The target is a PilT protein domain protein from Cytophagales, and the sequence shown may be one domain of it.

Target: MRLLIDTHILLWVLEADPQLSARAAELIRSTSNEVFVSAASLLEISIRKKIGKLDTTRTATEILQEMTHVLAIQLLPILPHHLDAYQLIPLHEDHRDPFDRLLIATAFADNLVLISDDGKFDRYTPFVTLVR

Starting binder: QKEPFFILFRKFIELLFKKGGYKKRFKKFLKALAEGKEEFDDDDDDDDSELISKYYKELRDNFSPEFFKKRGEKAKKWGILFFPDQ

This is the structural model for those sequences.
Amino acid sequence: MRLLIDTHILLWVLEADPQLSARAAELIRSTSNEVFVSAASLLEISIRKKIGKLDTTRTATEILQEMTHVLAIQLLPILPHHLDAYQLIPLHEDHRDPFDRLLIATAFADNLVLISDDGKFDRYTPFVTLVR
Amino acid sequence: QKEPFFILFRKFIELLFKKGGYKKRFKKFLKALAEGKEEFDDDDDDDDSELISKYYKELRDNFSPEFFKKRGEKAKKWGILFFPDQ
Repeated sequence: MRLLIDTHILLWVLEADPQLSARAAELIRSTSNEVFVSAASLLEISIRKKIGKLDTTRTATEILQEMTHVLAIQLLPILPHHLDAYQLIPLHEDHRDPFDRLLIATAFADNLVLISDDGKFDRYTPFVTLVR
Repeated sequence: QKEPFFILFRKFIELLFKKGGYKKRFKKFLKALAEGKEEFDDDDDDDDSELISKYYKELRDNFSPEFFKKRGEKAKKWGILFFPDQ
């Protein structure tokens, strides 16, 4: 399977955080699966760090090095067809996060299985396969 | 060319997961890597000893002892998180 993990899942994997579900851990550890993180998630981390909502000393460069060289998590760039797919994602009044919407669009466009613990993604299940 | 740590780590843990007592062997394995030992001397005499030795050498050759000293605690947490007992 080709898996797309959200920002929370990436941070939990990087810190070996036990909040990561057993199902997510099983999928991420499997040698038959490829694990991706969007460049949008790295941008989100950088923004949260800058505004004081994420307390870490790691740079984006250090995060990328650990995720790719230590954890076998591949960086997925933001490509035009992801942005085109963004226009197809339904608007919902209670889900306006542009990072989350871009992840949904990316998973839809590239046929990726999305791993996230966020219940707000459940509404997109006809368009995107979601695993918690 | 070089495989990421987690790919090599996963192959080793999956091998040991089929047998009981993997936490003891895993701790010895990480300790040997952090100490820079040339070979992994595991007191268990089983059919997988050659493959375990192969994975030890691959990790030794791709990562320094300092890598394992700095990440020894996190590597243990990754083992528990991704490969819990039972």

All structures here are computed models, and whether each edit helps or hurts binding is likewise a computational prediction that no measurement has confirmed.

The mutant R10K/R71Y/G72K is predicted to bind better than the starting design, and all three edits are carried forward. In the binder's first helix, R10 packs on the target's R29 and T31 and its side chain H-bonds to the backbone of R29 and S30. K10 keeps the packing and H-bonds to the backbone of the target's I28 instead. In the fourth helix, R71 has no steady contact, whereas Y71 packs on the target's E66 and V70. Position 72, also in the fourth helix, touches nothing steadily before or after. The new tyrosine contact is a plausible source of the gain, since an aromatic ring can cover a nonpolar valine, but the edits are not separated.

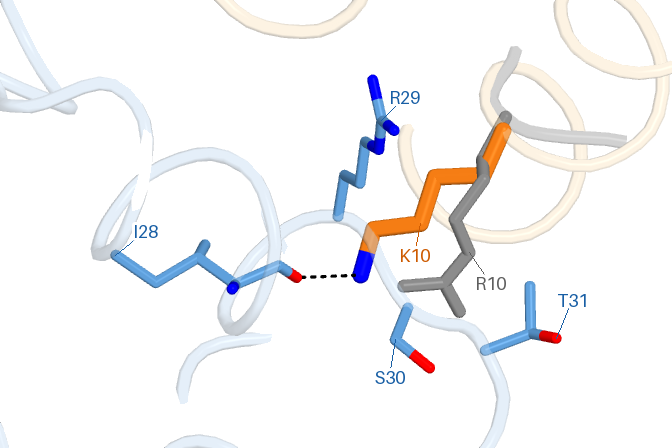
Close-up of R10K, with the old side chain in gray, the new one in orange and the target's I28, R29, S30 and T31 in blue. Here and below, any dashes link polar atoms that lie close in one sampled model; the text counts only contacts that most of the models share.

F17K, made on that new running best, ranks better again and is kept. F17 sits in the binder's first helix without a steady target contact. K17 comes close to the target's R29, and both carry positive charge, which should count slightly against binding if it counts at all. The contacts therefore don't explain the improvement. One possibility is that a charged side chain simply suits an exposed position better than a greasy ring.

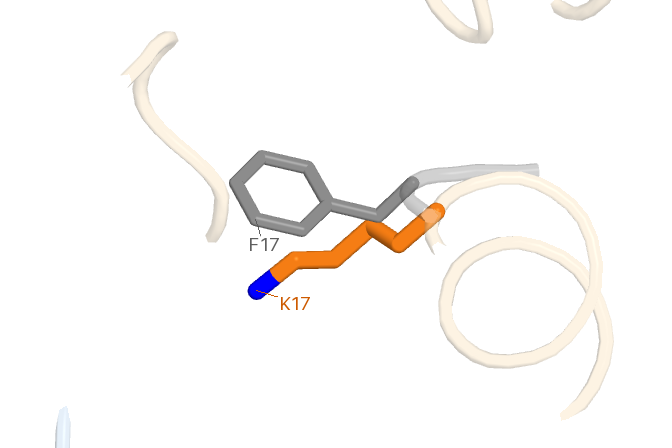
Close-up of F17K, where no target residue is close enough to be drawn.

With L81P, predicted binding is far weaker, so the running best keeps its leucine. L81 lies in the binder's fourth helix and packs on the target's A16 and L20, a small nonpolar patch that suits a nonpolar side chain. With P81 the model no longer settles on a reliable placement against the target. Proline is a poor fit within a helix, so the likely harm is to the helix itself as well as to the leucine's contacts.

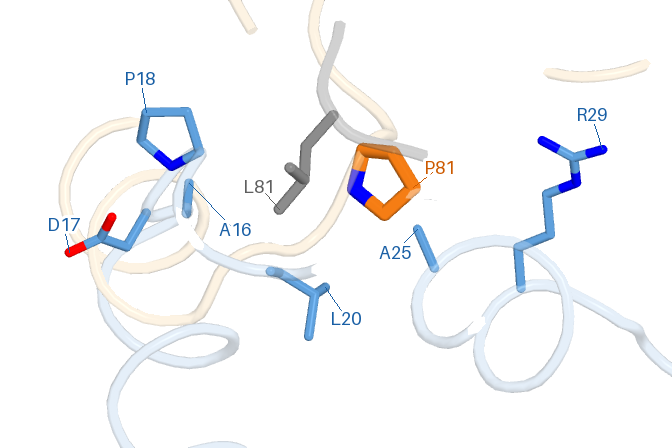
Close-up of L81P, the variant laid onto the earlier design's pose, with the target's A16, D17, P18, L20, A25 and R29.

Changing F82 to tyrosine (F82Y) leaves the mutant ranking far worse than the running best, and F82 stays. This fourth-helix phenylalanine packs on the target's V13, L20, A25, I28 and R29, and the binder's backbone at this position also H-bonds to R29. Y82 gives no dependable pose. The two side chains differ only by a hydroxyl, so the probable problem is a polar group placed among mostly nonpolar neighbors.

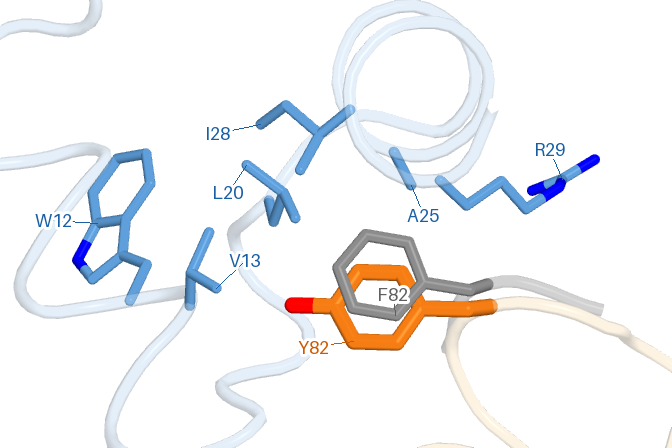
Close-up of F82Y, with the target's W12, V13, L20, A25, I28 and R29.

I7K leaves predicted binding essentially unchanged, and the running best keeps I7. The residue is in the binder's first helix, where it packs on the target's A72. K7 packs on A72 too. A single alanine offers little surface to either side chain, and the carbon chain of a lysine can probably cover it about as well as isoleucine does.

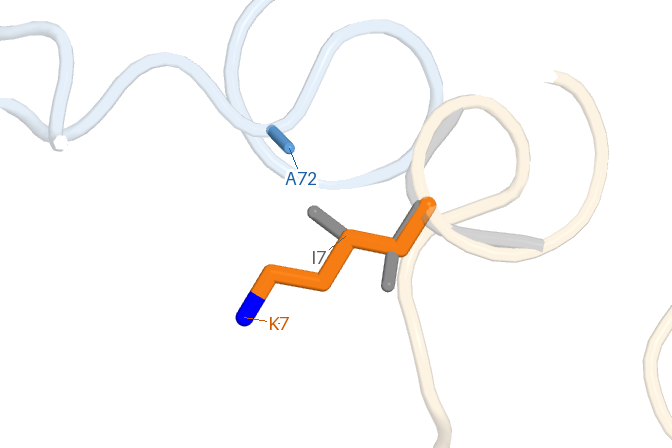
Close-up of I7K, with the target's A72.

K77Y is predicted to bind much worse, and the edit is dropped. K77, in the binder's fourth helix, makes only a marginal contact with the target's A16, so lost contact hardly accounts for so large a fall. Y77 leaves the model without a trustworthy pose. A bulky ring may not be accommodated beside the neighboring contact residues, though that is a guess from size alone.

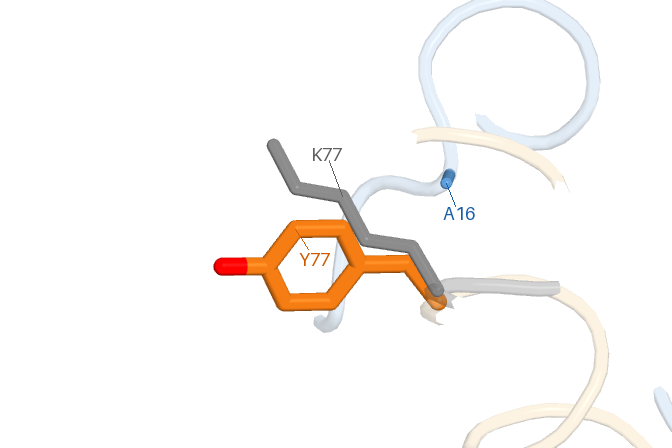
Close-up of K77Y, with the target's A16.

The mutant E39F/S53K/K74R/F83Y ranks better than the running best, and all four edits are carried forward. Only two of the positions meet the target. In the fourth helix, K74 H-bonds through its side chain to the backbone of the target's L14 and forms a salt bridge with the target's E66, despite the like charge of the target's R58 nearby. R74 keeps all of this and adds packing on the target's E15. In the loop after that helix, Y83 packs on the target's R29 just as F83 does. F39, in a loop, and K53, in the third helix, have no steady contact, as before. Elsewhere, K10 loses its H-bond to the backbone of I28 and its packing on T31. The extra reach of arginine toward an acidic E15 may help, but nothing here isolates it.

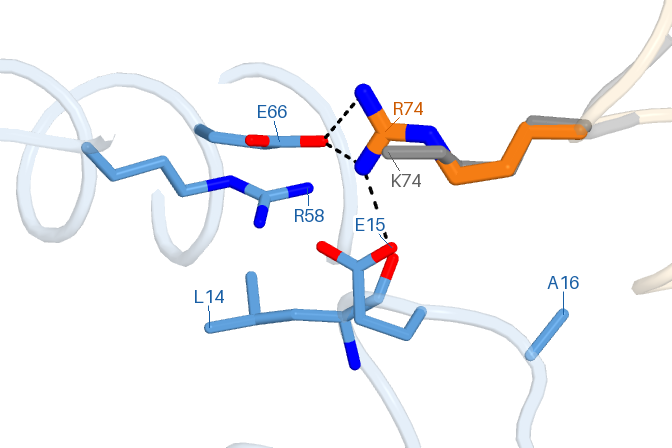
Close-up of K74R, with the target's L14, E15, A16, R58 and E66.

For K10E/E14K/L81Y, predicted binding is much reduced, and none of the three is kept. Before the edits, K10 packs on the target's R29, E14 grazes the target's T31, and L81 covers the target's A16 and L20. Afterward no confident placement remains for any of them. L81 has the most nonpolar contact to lose, and a larger, more polar tyrosine may not fit there, but the mutant cannot say which edit does the damage.

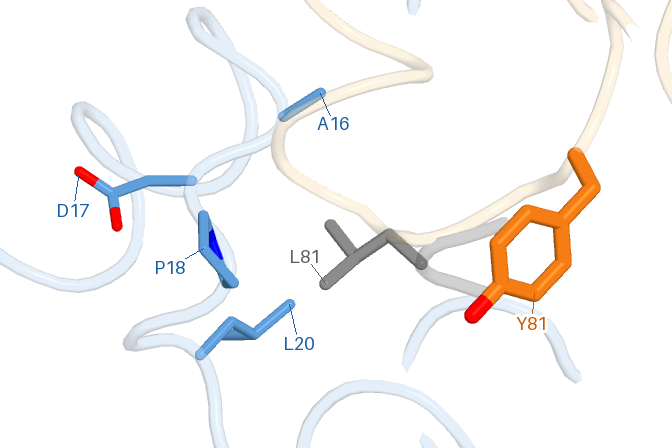
Close-up of L81Y, the variant laid onto the earlier design's pose, with the target's A16, D17, P18 and L20.

F6M/I7T/K31D/E73D ranks far worse, so the running best stands. In the first helix, F6 packs on the target's L71 while its backbone H-bonds with the backbone of the target's V70, and I7 packs on A72. K31, in the second helix, and E73, in the fourth, have no steady target contact. The mutant yields no reliable pose. Losing the aromatic ring at position 6 is one candidate cause, though four edits arrive together.

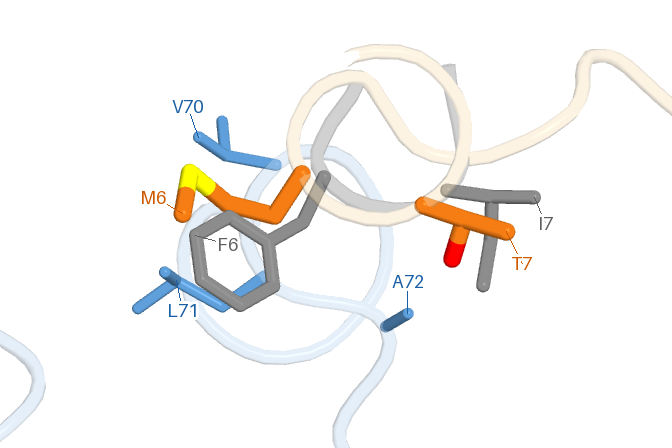
Close-up of F6M and I7T, the variant laid onto the earlier design's pose, with the target's V70, L71 and A72.

The mutant K10W/E14Q/Y71M/Y83D is predicted to bind far worse, and its edits are discarded. Three of the replaced side chains have real work at the interface: K10 and Y83 both pack on the target's R29, and Y71 packs on the target's E66 and V70. E14 only brushes T31. No dependable pose survives. Two aromatic rings disappear at once, at 71 and 83, which may matter, but the blame can't be divided among the four.

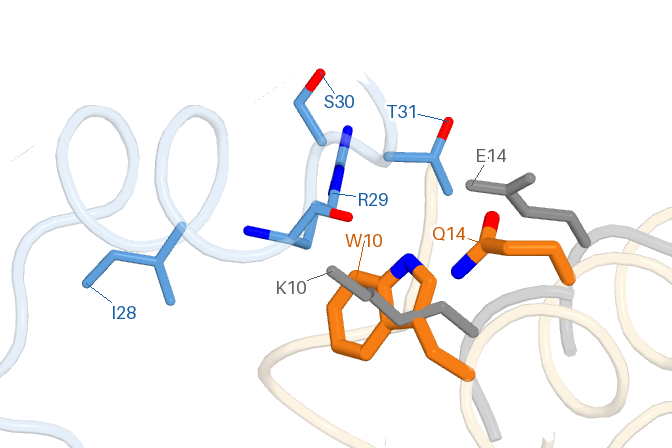
Close-up of K10W and E14Q, the variant laid onto the earlier design's pose, with the target's I28, R29, S30 and T31.

Predicted binding drops sharply with F5L/K10R/F82D, and the running best is unchanged. F5, in the first helix, packs on the target's V70 and shares a backbone-to-backbone H-bond with H69. K10 packs on R29, and F82 fills the nonpolar site around the target's V13, L20, A25 and I28. The model finds no convincing pose for the mutant. A charged aspartate in that nonpolar site is an obvious suspect, although F5L changes a contact residue too.

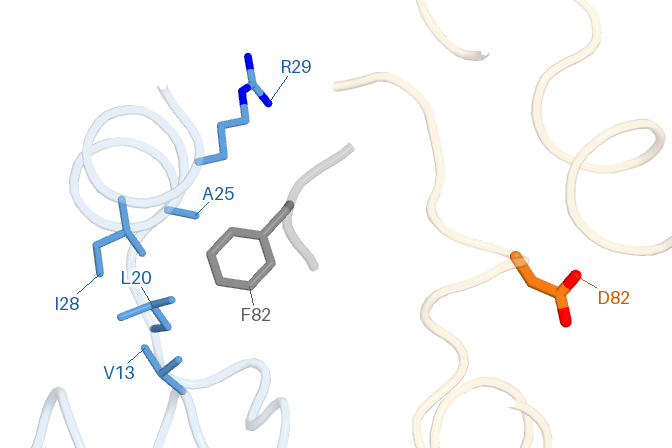
Close-up of F82D, the variant laid onto the earlier design's pose, with the target's V13, L20, A25, I28 and R29.

R25K makes no real difference to predicted binding, and R25 is retained. The position is in the binder's second helix and has no steady target contact with either side chain. Since arginine and lysine carry the same positive charge, a neutral result is unsurprising.

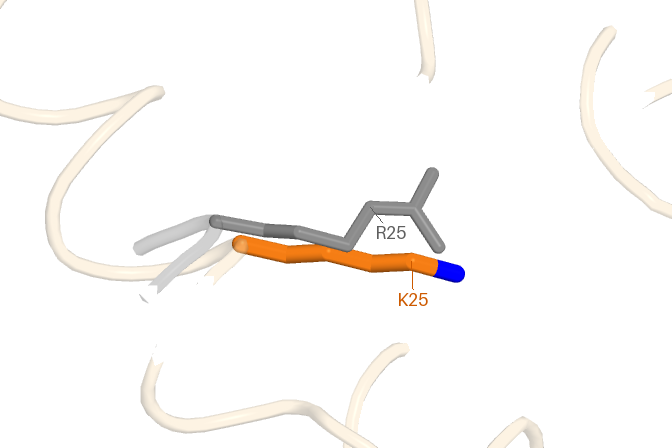
Close-up of R25K, where no target residue is close enough to be drawn.

P4Y/K10T/R74H/L81K ranks much worse than the running best, and all four edits are left behind. Every one of them replaces a residue that touches the target. P4, in the opening loop, packs on the target's H69 and A72, K10 packs on R29, and L81 packs on A16 and L20. R74 holds the backbone of L14 by an H-bond, packs on E15 and forms the salt bridge with the target's E66. The mutant has no trustworthy pose. Histidine is shorter than arginine and less reliably charged, so it may serve E66 poorly, but the four changes can't be told apart.

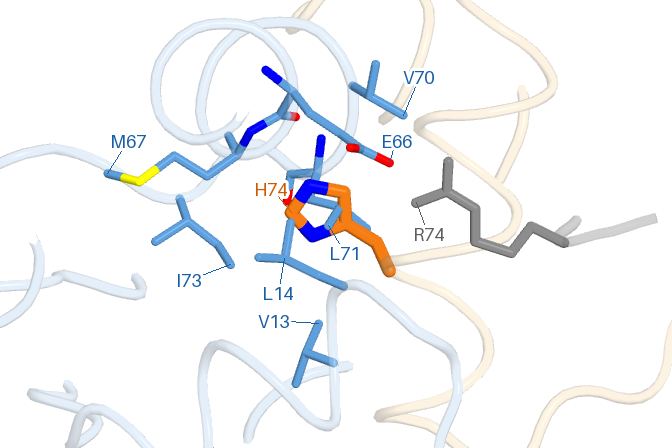
Close-up of R74H, the variant laid onto the earlier design's pose, with the target's V13, L14, E66, M67, V70, L71 and I73.

With F63H/W78F/L81K, the mutant is again predicted to bind far worse, and it is not adopted. F63 sits in a loop and packs on the target's H69. W78, in the fourth helix, packs on the target's A16, V70 and L71, and its side chain H-bonds to the backbone of V13. L81 packs on A16 and L20. No reliable placement is left afterward. Phenylalanine cannot replace tryptophan's side-chain H-bond, which may contribute, but the lysine at 81 is an equally reasonable suspect.

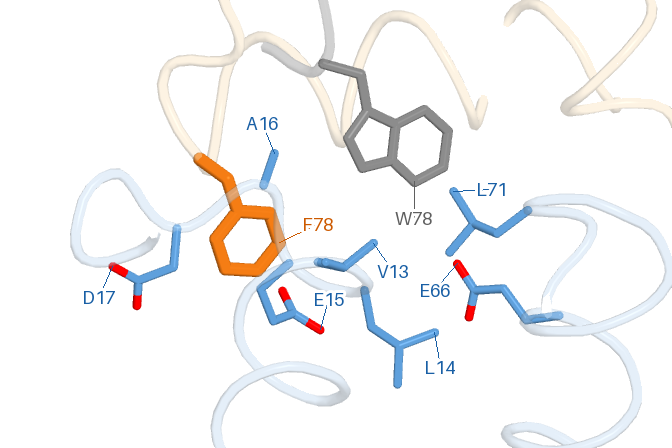
Close-up of W78F, the variant laid onto the earlier design's pose, with the target's V13, L14, E15, A16, D17, E66 and L71.

E14N/S49K/K76L improves predicted binding, and the three edits join the running best. E14, in the first helix, makes only a fleeting contact with the target's T31, and N14 makes none that lasts. Positions 49, in the third helix, and 76, in the fourth, have no steady target contact before or after. Nothing at the interface explains the gain, and the edits aren't separated, so any effect on the binder's own fold remains speculation.

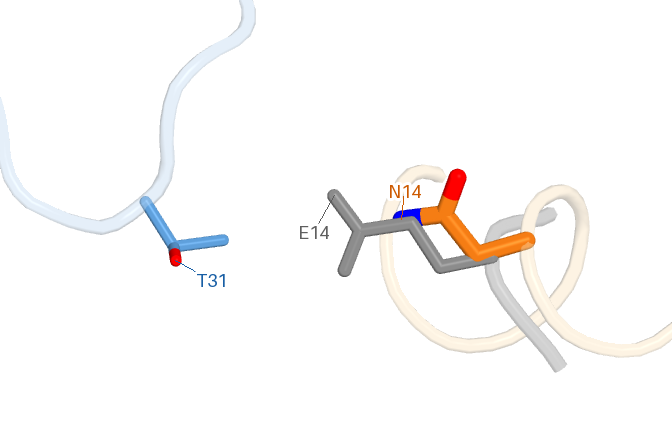
Close-up of E14N, with the target's T31.

K23L is predicted to bind better, and it too is carried forward. Neither K23 nor L23, in the binder's second helix, has a steady contact with the target. The visible change is elsewhere: the backbone of F5 now H-bonds with the backbone of the target's V70 as well as that of H69. A nonpolar leucine might steady the binder internally and so favor this, but the contacts alone don't show a link.

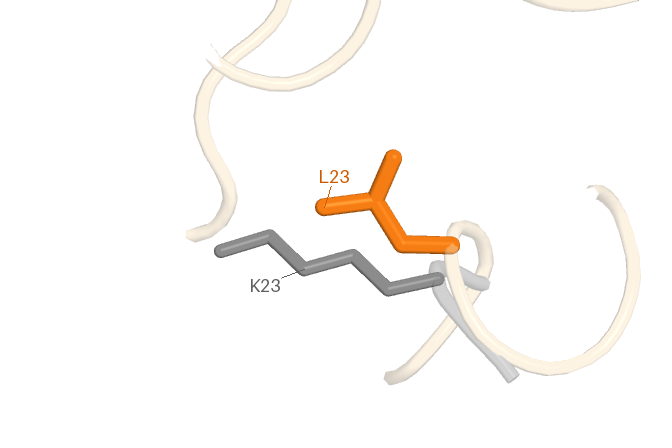
Close-up of K23L, where no target residue is close enough to be drawn.

F5I ranks far worse than the running best, so F5 remains. Besides its backbone H-bonds with the target's H69 and V70, F5 packs its ring on V70. I5 leaves no confident pose. Isoleucine is also nonpolar, so greasiness alone does not seem to be enough here. The larger aromatic ring is probably what the position needs.

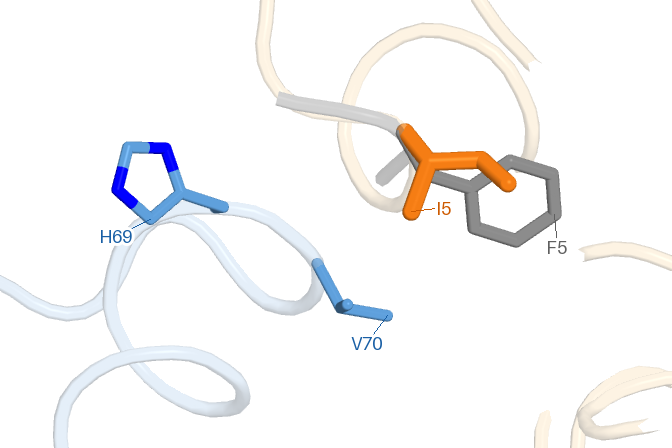
Close-up of F5I, with the target's H69 and V70.

For K31D/K37E/E73D, predicted binding stays level, and the running best keeps its original residues. K31 in the second helix, K37 in a loop and E73 in the fourth helix are all free of steady target contact, and so are their replacements. Two lysines become acidic without a predicted cost. K31D and E73D also occur in the F6M/I7T/K31D/E73D mutant, so this result shifts suspicion there toward F6M and I7T, though the surrounding design has changed in between.

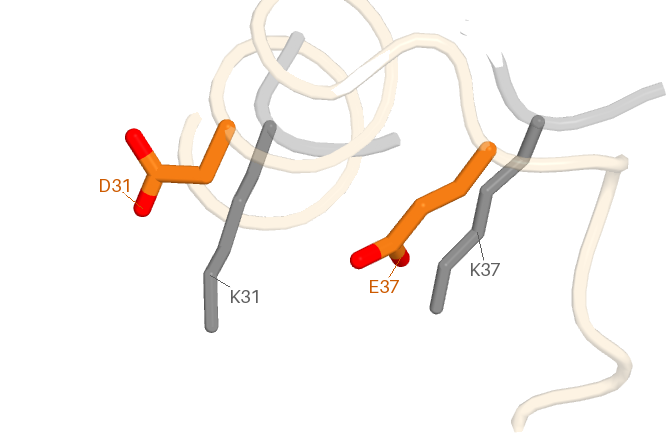
Close-up of K31D and K37E, where no target residue is close enough to be drawn.

E58K has about the same predicted binding as the running best, and E58 stays. The residue is in the binder's third helix and meets no target residue steadily, nor does K58. Even a full reversal of charge goes unnoticed here, which fits a position away from the interface.

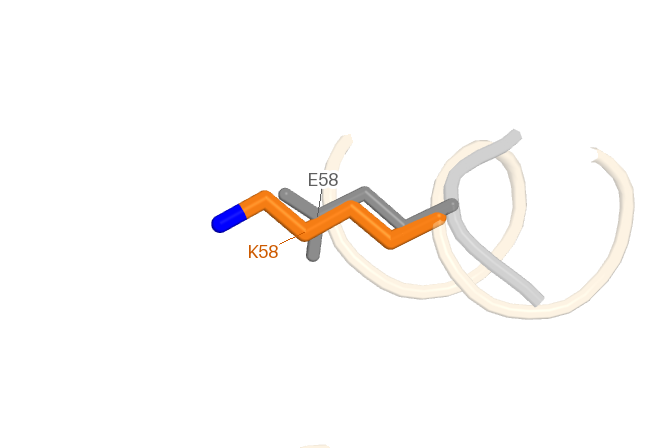
Close-up of E58K, where no target residue is close enough to be drawn.

The overall best is therefore the design that K23L completes. It combines R10K, E14N, F17K, K23L, E39F, S49K, S53K, R71Y, G72K, K74R, K76L and F83Y, and it ranks far better than the starting design.

Final design: QKEPFFILFKKFINLLKKKGGYLKRFKKFLKALAEGKEFFDDDDDDDDKELIKKYYKELRDNFSPEFFKKYKERALKWGILFYPDQ

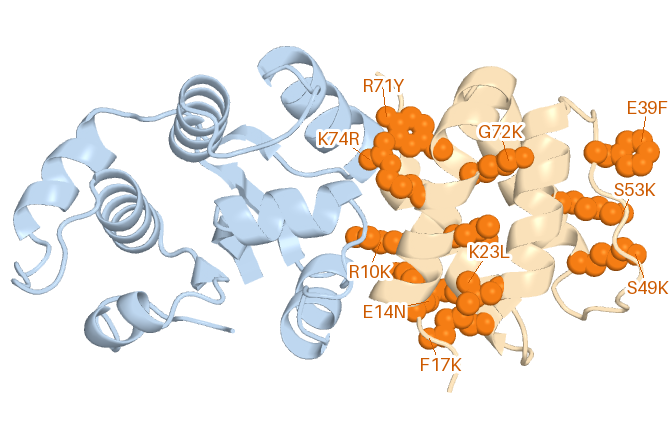
The whole final complex, with the target in pale blue, the binder in pale orange and the side chains that differ from the start as orange spheres.

What this target wants, as far as the predictions go, is a mostly aromatic and nonpolar face from the binder's first and fourth helices, with positive charge at a few chosen points. F82 is the clearest case. It sits among the target's V13, L20, A25 and I28, and even the added hydroxyl of tyrosine is predicted to be very costly. F5 similarly favors phenylalanine over isoleucine against V70. At L81, facing A16 and L20, proline alone is predicted to be ruinous. Tyrosine and lysine there appear only in mutants that fail alongside other edits, so keeping leucine is the cautious choice.

W78 and F6 cover the target's V70 and L71 region, W78 also reaching A16 and the backbone of V13. Both are best kept, though their replacements are never tested alone. F67, which packs on V70, is never changed. Y71 adds an aromatic contact with V70 and, in the final model, an H-bond to the target's E66. It arrives in a favorable group of edits, so its own share is unknown.

Positive charge is favored at 74, where both lysine and arginine form a salt bridge with the target's E66. Arginine comes in with a better-ranked group, while histidine appears only in a failing one. Position 10 works with arginine or lysine beside the target's R29, and position 83 works with either phenylalanine or tyrosine packed on that same residue.

Not every contact is demanding. Position 7, against A72, accepts isoleucine or lysine equally. Conversely, K77 barely meets the target, yet tyrosine there is predicted to be very harmful, so a weak contact is no license for a bulky ring.

Away from the interface, the predictions tolerate changes at 25 and 58, and jointly at 31, 37 and 73. F17K and K23L, each tested alone, are even predicted to help without a new favorable contact of their own. The predictions thus favor holding the aromatic core fixed, avoiding polar or helix-breaking replacements within it, and looking for further gains at positions outside it.